# Reading an antibody interface on a DUF559 domain-containing protein

The target is a DUF559 domain-containing protein, possibly one domain of it.

Target sequence: MTEPLPTYHTDEMPSEPERAFLTHWHQLASGYPEPLCQENGGELLFATEVGRKFRFDFAWPKLRVAVEIDGGQWKSKGGRHARDTDREKHNCAVSLGWYVLRYSPEMVESDPVRMIREVVSLLKRRLDE

Starting antibody, heavy and light variable domains: VH: EVQLVQSGAEVKKPGESLRISCKGSGYDFTSYWLTWVRQMPGKGLEWMGRIYPGNSETNYSPSFQGHVTISADKSISTAYLQWSSLKASDTAMYYCARVSNIVKEEGDYWGQGTLVTVSS VL: DIQMTQSPSSLSASVGDRVTITCRASQSILVYLNWYQQKPGKAPKLLIYAAKYLQSGVPSRFSGSGSGTDFTLTISSLQPEDFATYYCQQTYILENPTFGQGTKVEIK

Co-folded model of the target and the binder:
């Protein structure tokens, strides 16, 4: 058995959409495994074996499932470079065998039931494997 | 098919005790919350409380805390609502329900109701 | 306790009318609101869950909308079988999921 992947902790509060995701998880997905996240064990550093500091907002490591809450209008220095870094992170996750679902803050707010059903459906598929 | 079958109507006097029942069938009784709802004559629905028969965990509405006891006997798939001393204001229809589950896409199921009449 | 206030308390409408019932929560309940239909002498029946999702077997003339504190149940074309009392219920606080007081719909 391999060692567990490391996690990352910070004094910063998780974003409002990330807190909302976890609220919806607790409301709708009682009885399913808790994700690793800022508020539960820290965010998973999934790419340390390839020398990268990428982490998931929410992860179920045993099932290789992750959820990312993306700010689709995120302002960053270098604009296009930040979008390419996001693509690198996603490609890295896929290459390391992760199933990654991505949601915008708007998706978390407007249709949380659909979002949680999609995540649960993926976890169930992985549990049945 | 899921069914909740409640005990029959009751006519009681103030001060008497009472236990009414709700028997679940067609599902794993221990794996679902069971809820009690009161409806006074001509009035709306009032959530009273719930029980998880698998571990006997209960929650009560503040309006009913200390006035009723919710319990279950999982060996016979039956939940109970109980008063130690009835009041005239306990006159009402009482429903049990297995509430819907959004993620499992399961609808609600209700008992037929138990009419309790408490007259002085 | 989260108070749920329905409007109107009662209404009369004709077959084919569009009927709108509102429900207001005393604090945000996100989307965690159910709508129930109850006919005289019968147990309630779930129509809408999580503000906008139609329960299986419920006619498509029923719809729900809203989030936060303000929610609406709409019947797009009222039918004779829709004579009933309608209740909202918040399910945000699972340990005390309070009902609204009800809205009686009468068909002329």
């Amino acid at each position: 058995m391999t060692e567990p992947l490391p996690t990352y902790h910070t004094d910063e509060m998780p974003s409002e959409p990330e807190r909302a995701f976890l609220t919806h998880w607790h409301q709708l997905a009682s009885g399913y495994p808790e994700p690793l996240c800022q508020e539960n064990g820290g965010e998973l550093l999934f790419a340390t074996e390839v020398g990268r500091k990428f982490r998931f907002d929410f992860a179920w490591p045993k099932l290789r499932v992750a959820v990312e809450i993306d700010g689709g209008q995120w302002k960053s220095k270098g604009g296009r470079h930040a979008r390419d870094t996001d693509r690198e992170k996603h490609n890295c996750a896929v290459s390391l065998g992760w199933y990654v679902l991505r949601y915008s803050p708007e998706m978390v707010e407007s249709d949380p039931v659909r979002m949680i059903r999609e995540v649960v459906s993926l976890l169930k598929r992985r549990l049945d494997e | 098919e899921v069914q909740l079958v409640q005990s029959g109507a009751e006519v009681k006097k103030p001060g008497e005790s009472l236990r009414i029942s709700c028997k679940g069938s067609g599902y794993d009784f221990t794996s679902y919350w069971l809820t009690w709802v009161r409806q006074m004559p001509g009035k709306g629905l009032e959530w009273m409380g719930r029980i998880y028969p698998g571990n006997s965990e209960t929650n009560y509405s503040p309006s009913f805390q200390g006035h009723v006891t919710i319990s279950a006997d999982k060996s016979i798939s039956t939940a109970y609502l109980q008063w130690s001393s009835l009041k005239a204001s306990d006159t009402a229809m009482y429903y049990c329900a297995r509430v819907s589950n959004i993620v499992k896409e399961e609808g609600d199921y209700w008992g037929q109701g138990t009419l309790v009449t408490v007259s002085s | 306790d989260i108070q749920m206030t329905q409007s109107p308390s009662s209404l009369s409408a004709s077959v084919g009318d569009r009927v709108t019932i509102t429900c207001r929560a005393s604090q945000s309940i996100l989307v965690y609101l159910n709508w129930y239909q109850q006919k005289p002498g019968k147990a309630p029946k779930l129509l809408i869950y999580a503000a906008k999702y139609l329960q299986s077997g419920v006619p498509s003339r029923f719809s729900g909308s809203g989030s936060g504190t303000d929610f609406t149940l709409t019947i797009s074309s009222l039918q004779p079988e829709d004579f009933a009392t309608y209740y909202c219920q918040q399910t945000y606080i699972l340990e005390n999921p309070t009902f609204g007081q009800g809205t009686k719909v009468e068909i002329k």

The structures and effects below are computed by a structure prediction model, not measured, and real binding may differ. Residues are numbered sequentially along each chain; H: and L: mark the binder's heavy and light chains, and residues without a prefix are the target's.

## The light-chain loops

I'm worried that a mutant with asparagine in place of L:Leu30, arginine in place of L:Tyr32 and tryptophan in place of L:Tyr53 might wreck binding. Should I be? In the starting design, L:Leu30 packs against His24. L:Tyr32 hydrogen-bonds to His24 and also covers Gln27 and Leu28. L:Tyr53 hydrogen-bonds to Asp111 and rests on Val113.

Prediction: Yes, binding should worsen by a large margin. The model finds no placement it trusts for the new side chains. A likely factor is arginine, which brings charge but no aromatic ring to the spot beside His24 and Leu28. The starting design remains the running best.

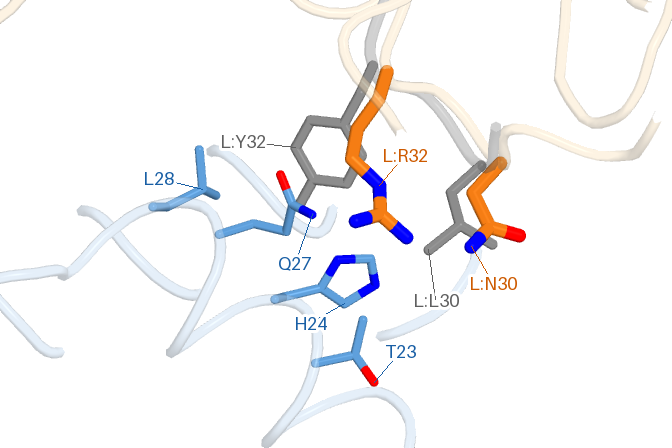
Arginine in place of L:Tyr32 and asparagine in place of L:Leu30, laid onto the earlier design's pose, with old side chains gray, new ones orange, and target residues Thr23, His24, Gln27 and Leu28 blue. Here and below, any dashes link polar atoms that lie close in one sampled model; the text counts only contacts that most of the models share.

If we put valine in place of both L:Tyr92 and L:Leu94, do we lose affinity? Both sit in CDR-L3. L:Tyr92 hydrogen-bonds to Gln27 through its backbone, while L:Leu94 only grazes the same residue.

Prediction: Yes, affinity is expected to fall a long way, and the modelled interface becomes unreliable. The old contacts don't explain so large a drop, since a backbone hydrogen bond doesn't depend directly on the side chain. The running best is unchanged.

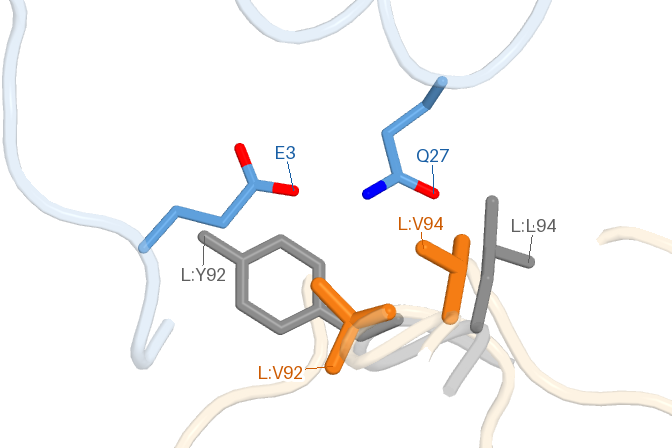
Valine in place of L:Tyr92 and L:Leu94, near target residues Glu3 and Gln27.

## CDR-H3 and its light-chain neighbors

Would you expect leucine in place of H:Ile102, together with aspartate in place of L:Tyr32, to loosen this binder's hold on the target? H:Ile102, in CDR-H3, packs on Leu28 and Val113, and its backbone hydrogen-bonds to Arg117. L:Tyr32 makes the His24, Gln27 and Leu28 contacts described above.

Prediction: Yes, it should loosen greatly, with no dependable new contacts to report. Leucine is close to isoleucine in character, so the aspartate looks the more drastic swap: it replaces a large ring with a small negative charge. The pair was not separated, though. Neither swap is kept.

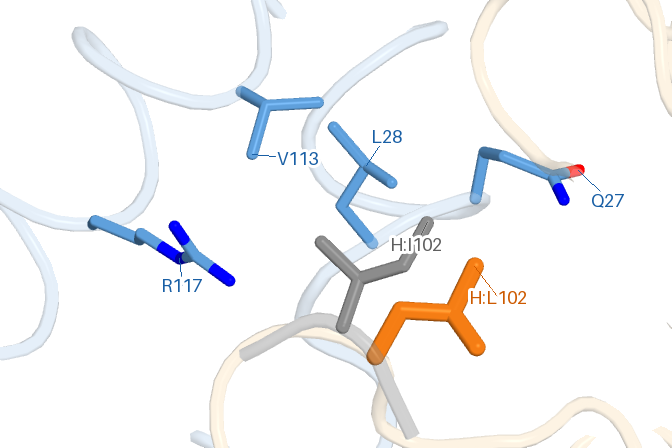
Leucine in place of H:Ile102, near target residues Gln27, Leu28, Val113 and Arg117.

Now a mutant away from the contacts: arginine in place of H:Asp28, aspartate in place of H:Tyr52 and valine in place of L:Leu33. None of the three original residues steadily touches the target. When comparing with the running best, could you kindly tell me if this version has improved binding to the target?

Prediction: No, binding is expected to decline, though less drastically than in the mutants above. The new residues don't steadily touch the target either, so the contacts leave the result unexplained. The running best stands.

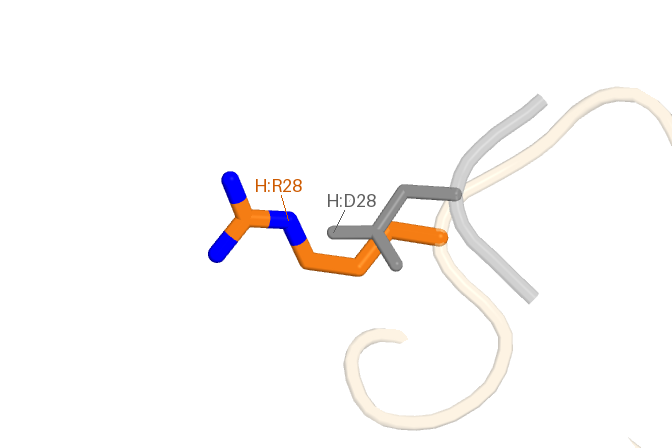
Arginine in place of H:Asp28, with no target residue close enough to be drawn.

I'm worried that lysine in place of L:Tyr32 and leucine in place of L:Tyr53 might wreck binding. Should I be? The first tyrosine serves His24, Gln27 and Leu28; the second serves Asp111 and Val113.

Prediction: Yes, a large loss is expected, and the model can't place the altered interface with confidence. Both swaps remove an aromatic ring, and leucine also cannot make a side-chain hydrogen bond to Asp111. These swaps are dropped.

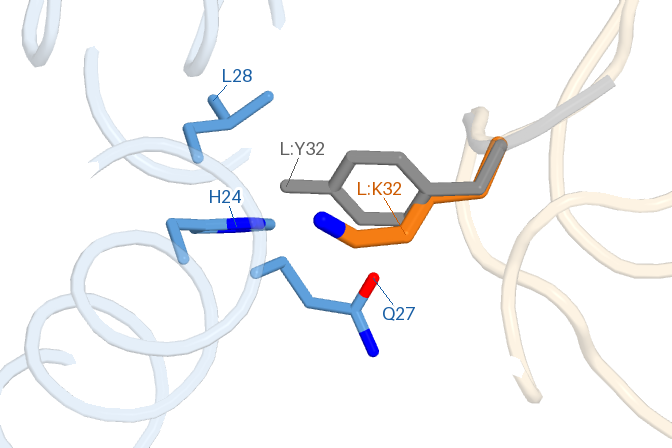
Lysine in place of L:Tyr32, laid onto the earlier design's pose, near target residues His24, Gln27 and Leu28.

If we put alanine in place of H:Val103 and phenylalanine in place of L:Leu94, do we lose affinity? H:Val103 packs on Leu28 and Val120 from CDR-H3. L:Leu94 has only its slight touch on Gln27.

Prediction: Yes, affinity should drop sharply, and the modelled contacts can't be relied on. Alanine is smaller than valine and may leave the apolar surface less well covered, but the phenylalanine could also contribute. The running best holds.

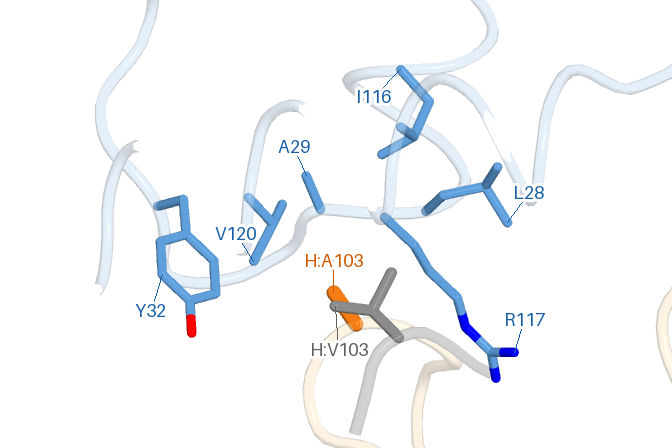
Alanine in place of H:Val103, near target residues Leu28, Ala29, Tyr32, Ile116, Arg117 and Val120.

Would you expect a mutant with aspartate in place of H:Ile102, methionine in place of H:Val103 and histidine in place of L:Lys52 to loosen the hold? The two heavy-chain residues pack on Leu28, with Val113 and Val120 to either side. L:Lys52, in CDR-L2, forms a salt bridge with Asp111.

Prediction: Yes, the hold should loosen severely, again without a trustworthy interface. The plainest suspect is the aspartate, which sets a negative charge against apolar Leu28 and Val113. Three swaps came together, so that remains an inference. None is carried forward.

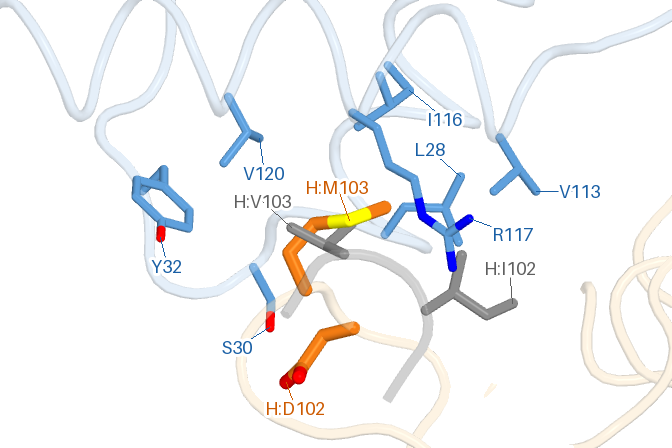
Methionine in place of H:Val103 and aspartate in place of H:Ile102, near target residues Leu28, Ser30, Tyr32, Val113, Ile116, Arg117 and Val120.

Next come valine in place of H:Ile102, isoleucine in place of L:Leu30 and threonine in place of L:Tyr53. The originals touch Leu28, Val113 and Arg117; His24; and Asp111 and Val113, respectively. When comparing with the running best, could you kindly tell me if this version has improved binding?

Prediction: No, binding is expected to decline heavily, and no reliable contacts emerge. Two of the swaps are mild, apolar for apolar. Threonine keeps a hydroxyl but loses the tyrosine ring, which may matter most. The starting design is still the running best.

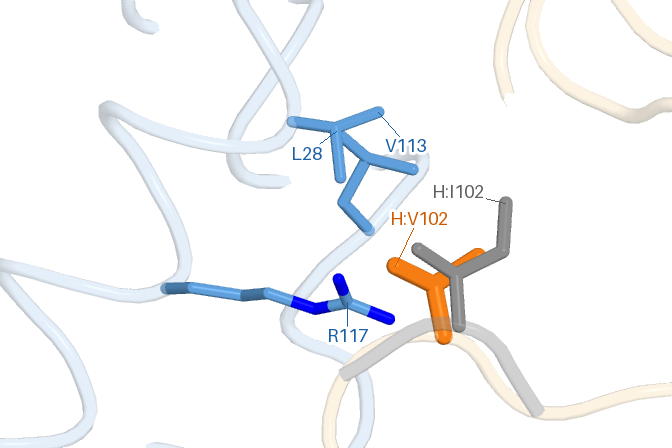
Valine in place of H:Ile102, near target residues Leu28, Val113 and Arg117.

## CDR-H2, CDR-L3 and the loop edges

I'm worried that asparagine in place of H:Tyr52 and phenylalanine in place of L:Tyr92 might wreck binding. Should I be? H:Tyr52 has no steady target contact. L:Tyr92 offers its backbone hydrogen bond to Gln27.

Prediction: No, the pair should enhance it. L:Phe92 keeps the backbone hydrogen bond and now packs on Gln27 as well, which fits a ring that has lost its polar hydroxyl. H:Asn52 still touches nothing steadily, and its share of the gain is unknown. Both swaps are carried forward in a new running best.

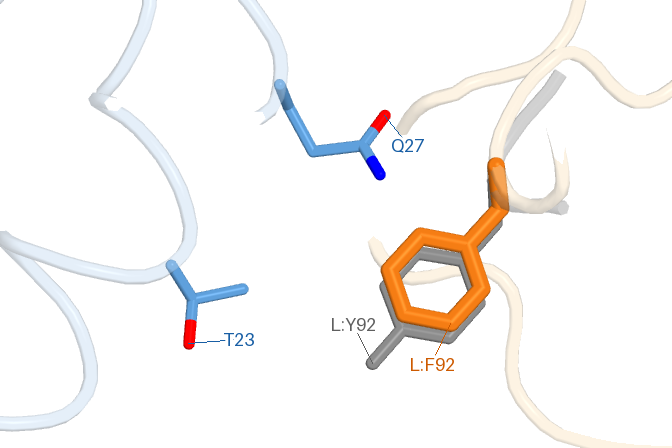
Phenylalanine in place of L:Tyr92, near target residues Thr23 and Gln27.

If we put threonine in place of H:Asp28, isoleucine in place of L:Val31 and asparagine in place of L:Ile93, do we lose affinity? Only L:Val31 touches the target, packing on Pro112.

Prediction: Yes, affinity is expected to fall. Yet L:Ile31 still packs on Pro112, and H:Glu105 even gains a salt bridge with Arg117. The listed contacts therefore don't account for the loss. All three swaps are set aside.

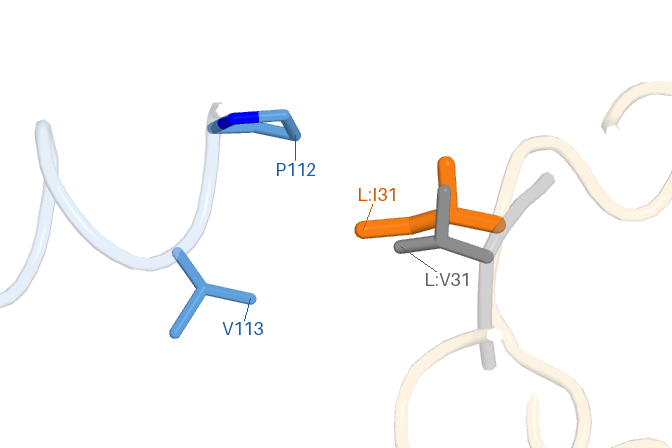
Isoleucine in place of L:Val31, near target residues Pro112 and Val113.

## Around Arg117, His24 and Gln27

Would you expect lysine in place of H:Ile102 and alanine in place of H:Glu105 to loosen the hold? H:Ile102 packs on Leu28 and Val113 and gives a backbone hydrogen bond to Arg117. H:Glu105 packs on Arg117.

Prediction: Yes, it should loosen greatly, leaving no interface the model is sure of. Both swaps make the surroundings of positively charged Arg117 more positive, a probable source of repulsion. The running best stays as it was.

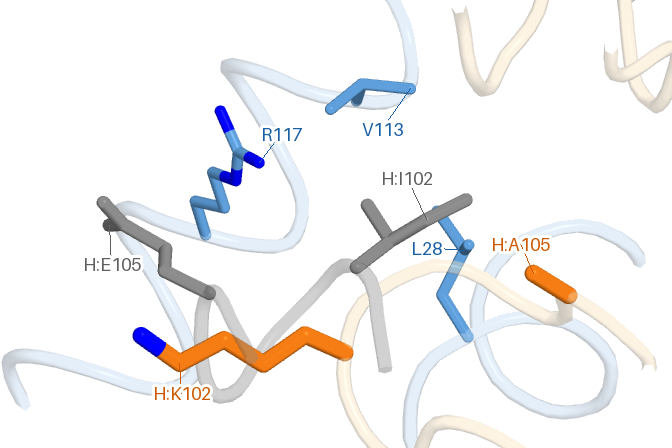
Lysine in place of H:Ile102 and alanine in place of H:Glu105, laid onto the earlier design's pose, near target residues Leu28, Val113 and Arg117.

Consider isoleucine in place of H:Ser100, isoleucine in place of L:Val31 and lysine in place of L:Leu94. H:Ser100 has no steady contact, L:Val31 packs on Pro112, and L:Leu94 grazes Gln27. When comparing with the running best, could you kindly tell me if this version has improved binding?

Prediction: Yes, binding is expected to improve. The side chain of L:Lys94 hydrogen-bonds to the backbone of Gln27 and packs on that residue. L:Ile31 now packs on His24, and L:Tyr53 adds packing on Asp111. Lysine's long, polar side chain plausibly helps, but the three swaps weren't tested apart. All three join the running best.

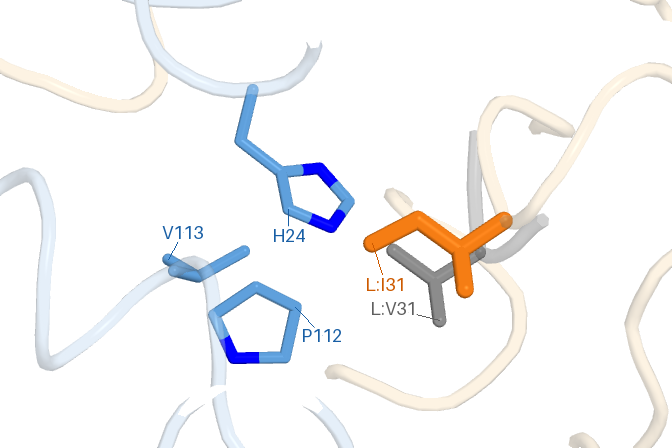
Isoleucine in place of L:Val31, near target residues His24, Pro112 and Val113.

I'm worried that aspartate in place of H:Val103 and asparagine in place of L:Tyr53 might wreck binding. Should I be? H:Val103 packs on Leu28 and Val120; L:Tyr53 hydrogen-bonds to Asp111 and packs on it and Val113.

Prediction: Yes, binding should worsen by a large margin. H:Asp103 keeps Leu28 but loses Val120, and L:Asn53 scarcely meets Val113. H:Ile102 also loses Val113 and its hydrogen bond to Arg117. A new salt bridge from H:Glu105 to Arg117 doesn't make up for this, perhaps because the swaps give up apolar surface. Neither is kept.

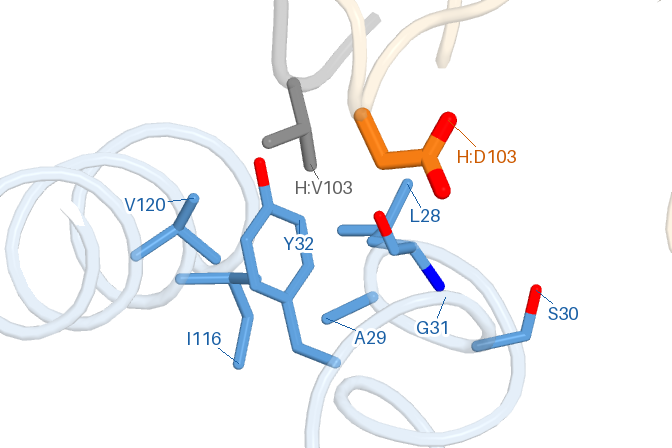
Aspartate in place of H:Val103, near target residues Leu28, Ala29, Ser30, Gly31, Tyr32, Ile116 and Val120.

If we put leucine in place of H:Ile102 and proline in place of L:Tyr53, do we lose affinity? The isoleucine meets Leu28, Val113 and Arg117; the tyrosine meets Asp111 and Val113.

Prediction: Yes, affinity is expected to fall. H:Leu102 retains every contact of its predecessor, whereas L:Pro53 has none that is steady. L:Lys52 also loses its hydrogen bond to the backbone of Ser110. New contacts to Arg117, Pro112 and His26 don't offset the change. Losing the tyrosine's ring and hydroxyl is the likelier cause, though not an isolated one. The running best remains.

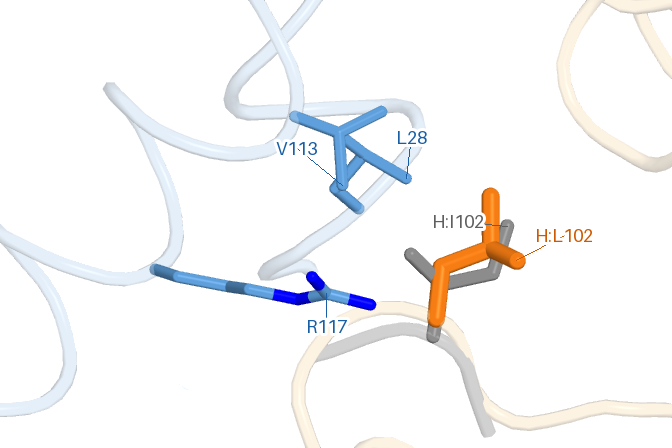
Leucine in place of H:Ile102, near target residues Leu28, Val113 and Arg117.

Would you expect leucine in place of L:Tyr32 and histidine in place of L:Lys94 to loosen the hold? L:Tyr32 hydrogen-bonds to His24 and packs on His24, Gln27 and Leu28. L:Lys94 hydrogen-bonds to the Gln27 backbone and packs on Gln27.

Prediction: Yes, the hold should loosen greatly, and the new contacts can't be modelled reliably. Leucine is apolar but cannot replace the tyrosine's side-chain hydrogen bond. Histidine may add to the loss. Both swaps are dropped.

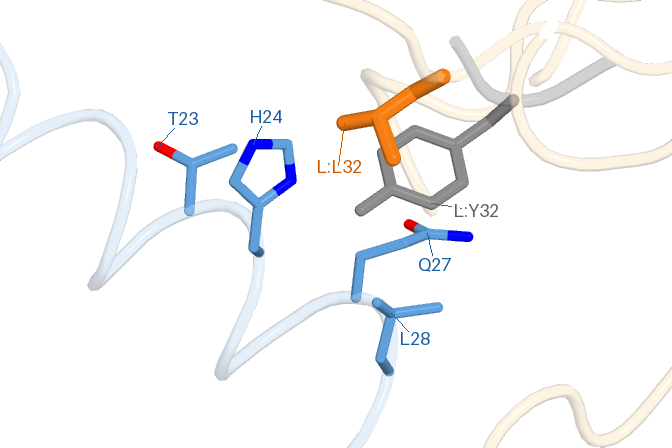
Leucine in place of L:Tyr32, near target residues Thr23, His24, Gln27 and Leu28.

## The final interface

The overall best is the mutant that brought in H:Ile100, L:Ile31 and L:Lys94, on top of the earlier H:Asn52 and L:Phe92. Its predicted gain over the starting design is large.

Final antibody, heavy and light variable domains: VH: EVQLVQSGAEVKKPGESLRISCKGSGYDFTSYWLTWVRQMPGKGLEWMGRINPGNSETNYSPSFQGHVTISADKSISTAYLQWSSLKASDTAMYYCARVINIVKEEGDYWGQGTLVTVSS VL: DIQMTQSPSSLSASVGDRVTITCRASQSILIYLNWYQQKPGKAPKLLIYAAKYLQSGVPSRFSGSGSGTDFTLTISSLQPEDFATYYCQQTFIKENPTFGQGTKVEIK

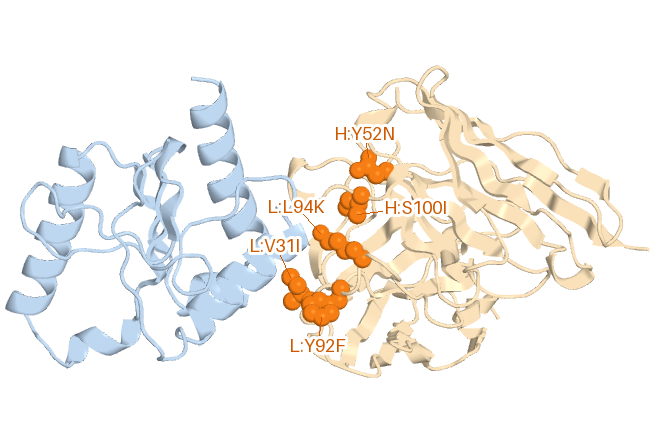
The whole final complex, with the target pale blue, the binder pale orange, and the side chains that differ from the start shown as orange spheres.

## What this target wants from a binder

The predictions favor an apolar CDR-H3 tip. H:Ile102 and H:Val103 cover Leu28, Val113 and Val120, and charged swaps there always accompany large losses. Even mild changes gave no gain, although leucine at H:102 can preserve the contacts. An acidic residue at H:105 suits Arg117; its only replacement, alanine, was tested alongside another swap.

On the light chain, tyrosine is favored at L:32 and L:53, where ring and hydroxyl together serve His24 and Asp111. No replacement at either position helped, but each came with other swaps. Phenylalanine at L:92 and lysine at L:94 both engage Gln27 in the best design, while valine at both positions fared badly. Keep lysine at L:52, near Ser110 and Asp111, with some doubt: histidine was tried only in a triple mutant. Isoleucine at L:31 appears in both a worse and a better mutant, so its value depends on its company or remains unclear.

Avoid positive charge crowding Arg117, negative charge against the apolar patch, and the loss of either key tyrosine. Be careful, too, with positions that touch nothing: swaps there can accompany predicted losses that the contacts don't explain.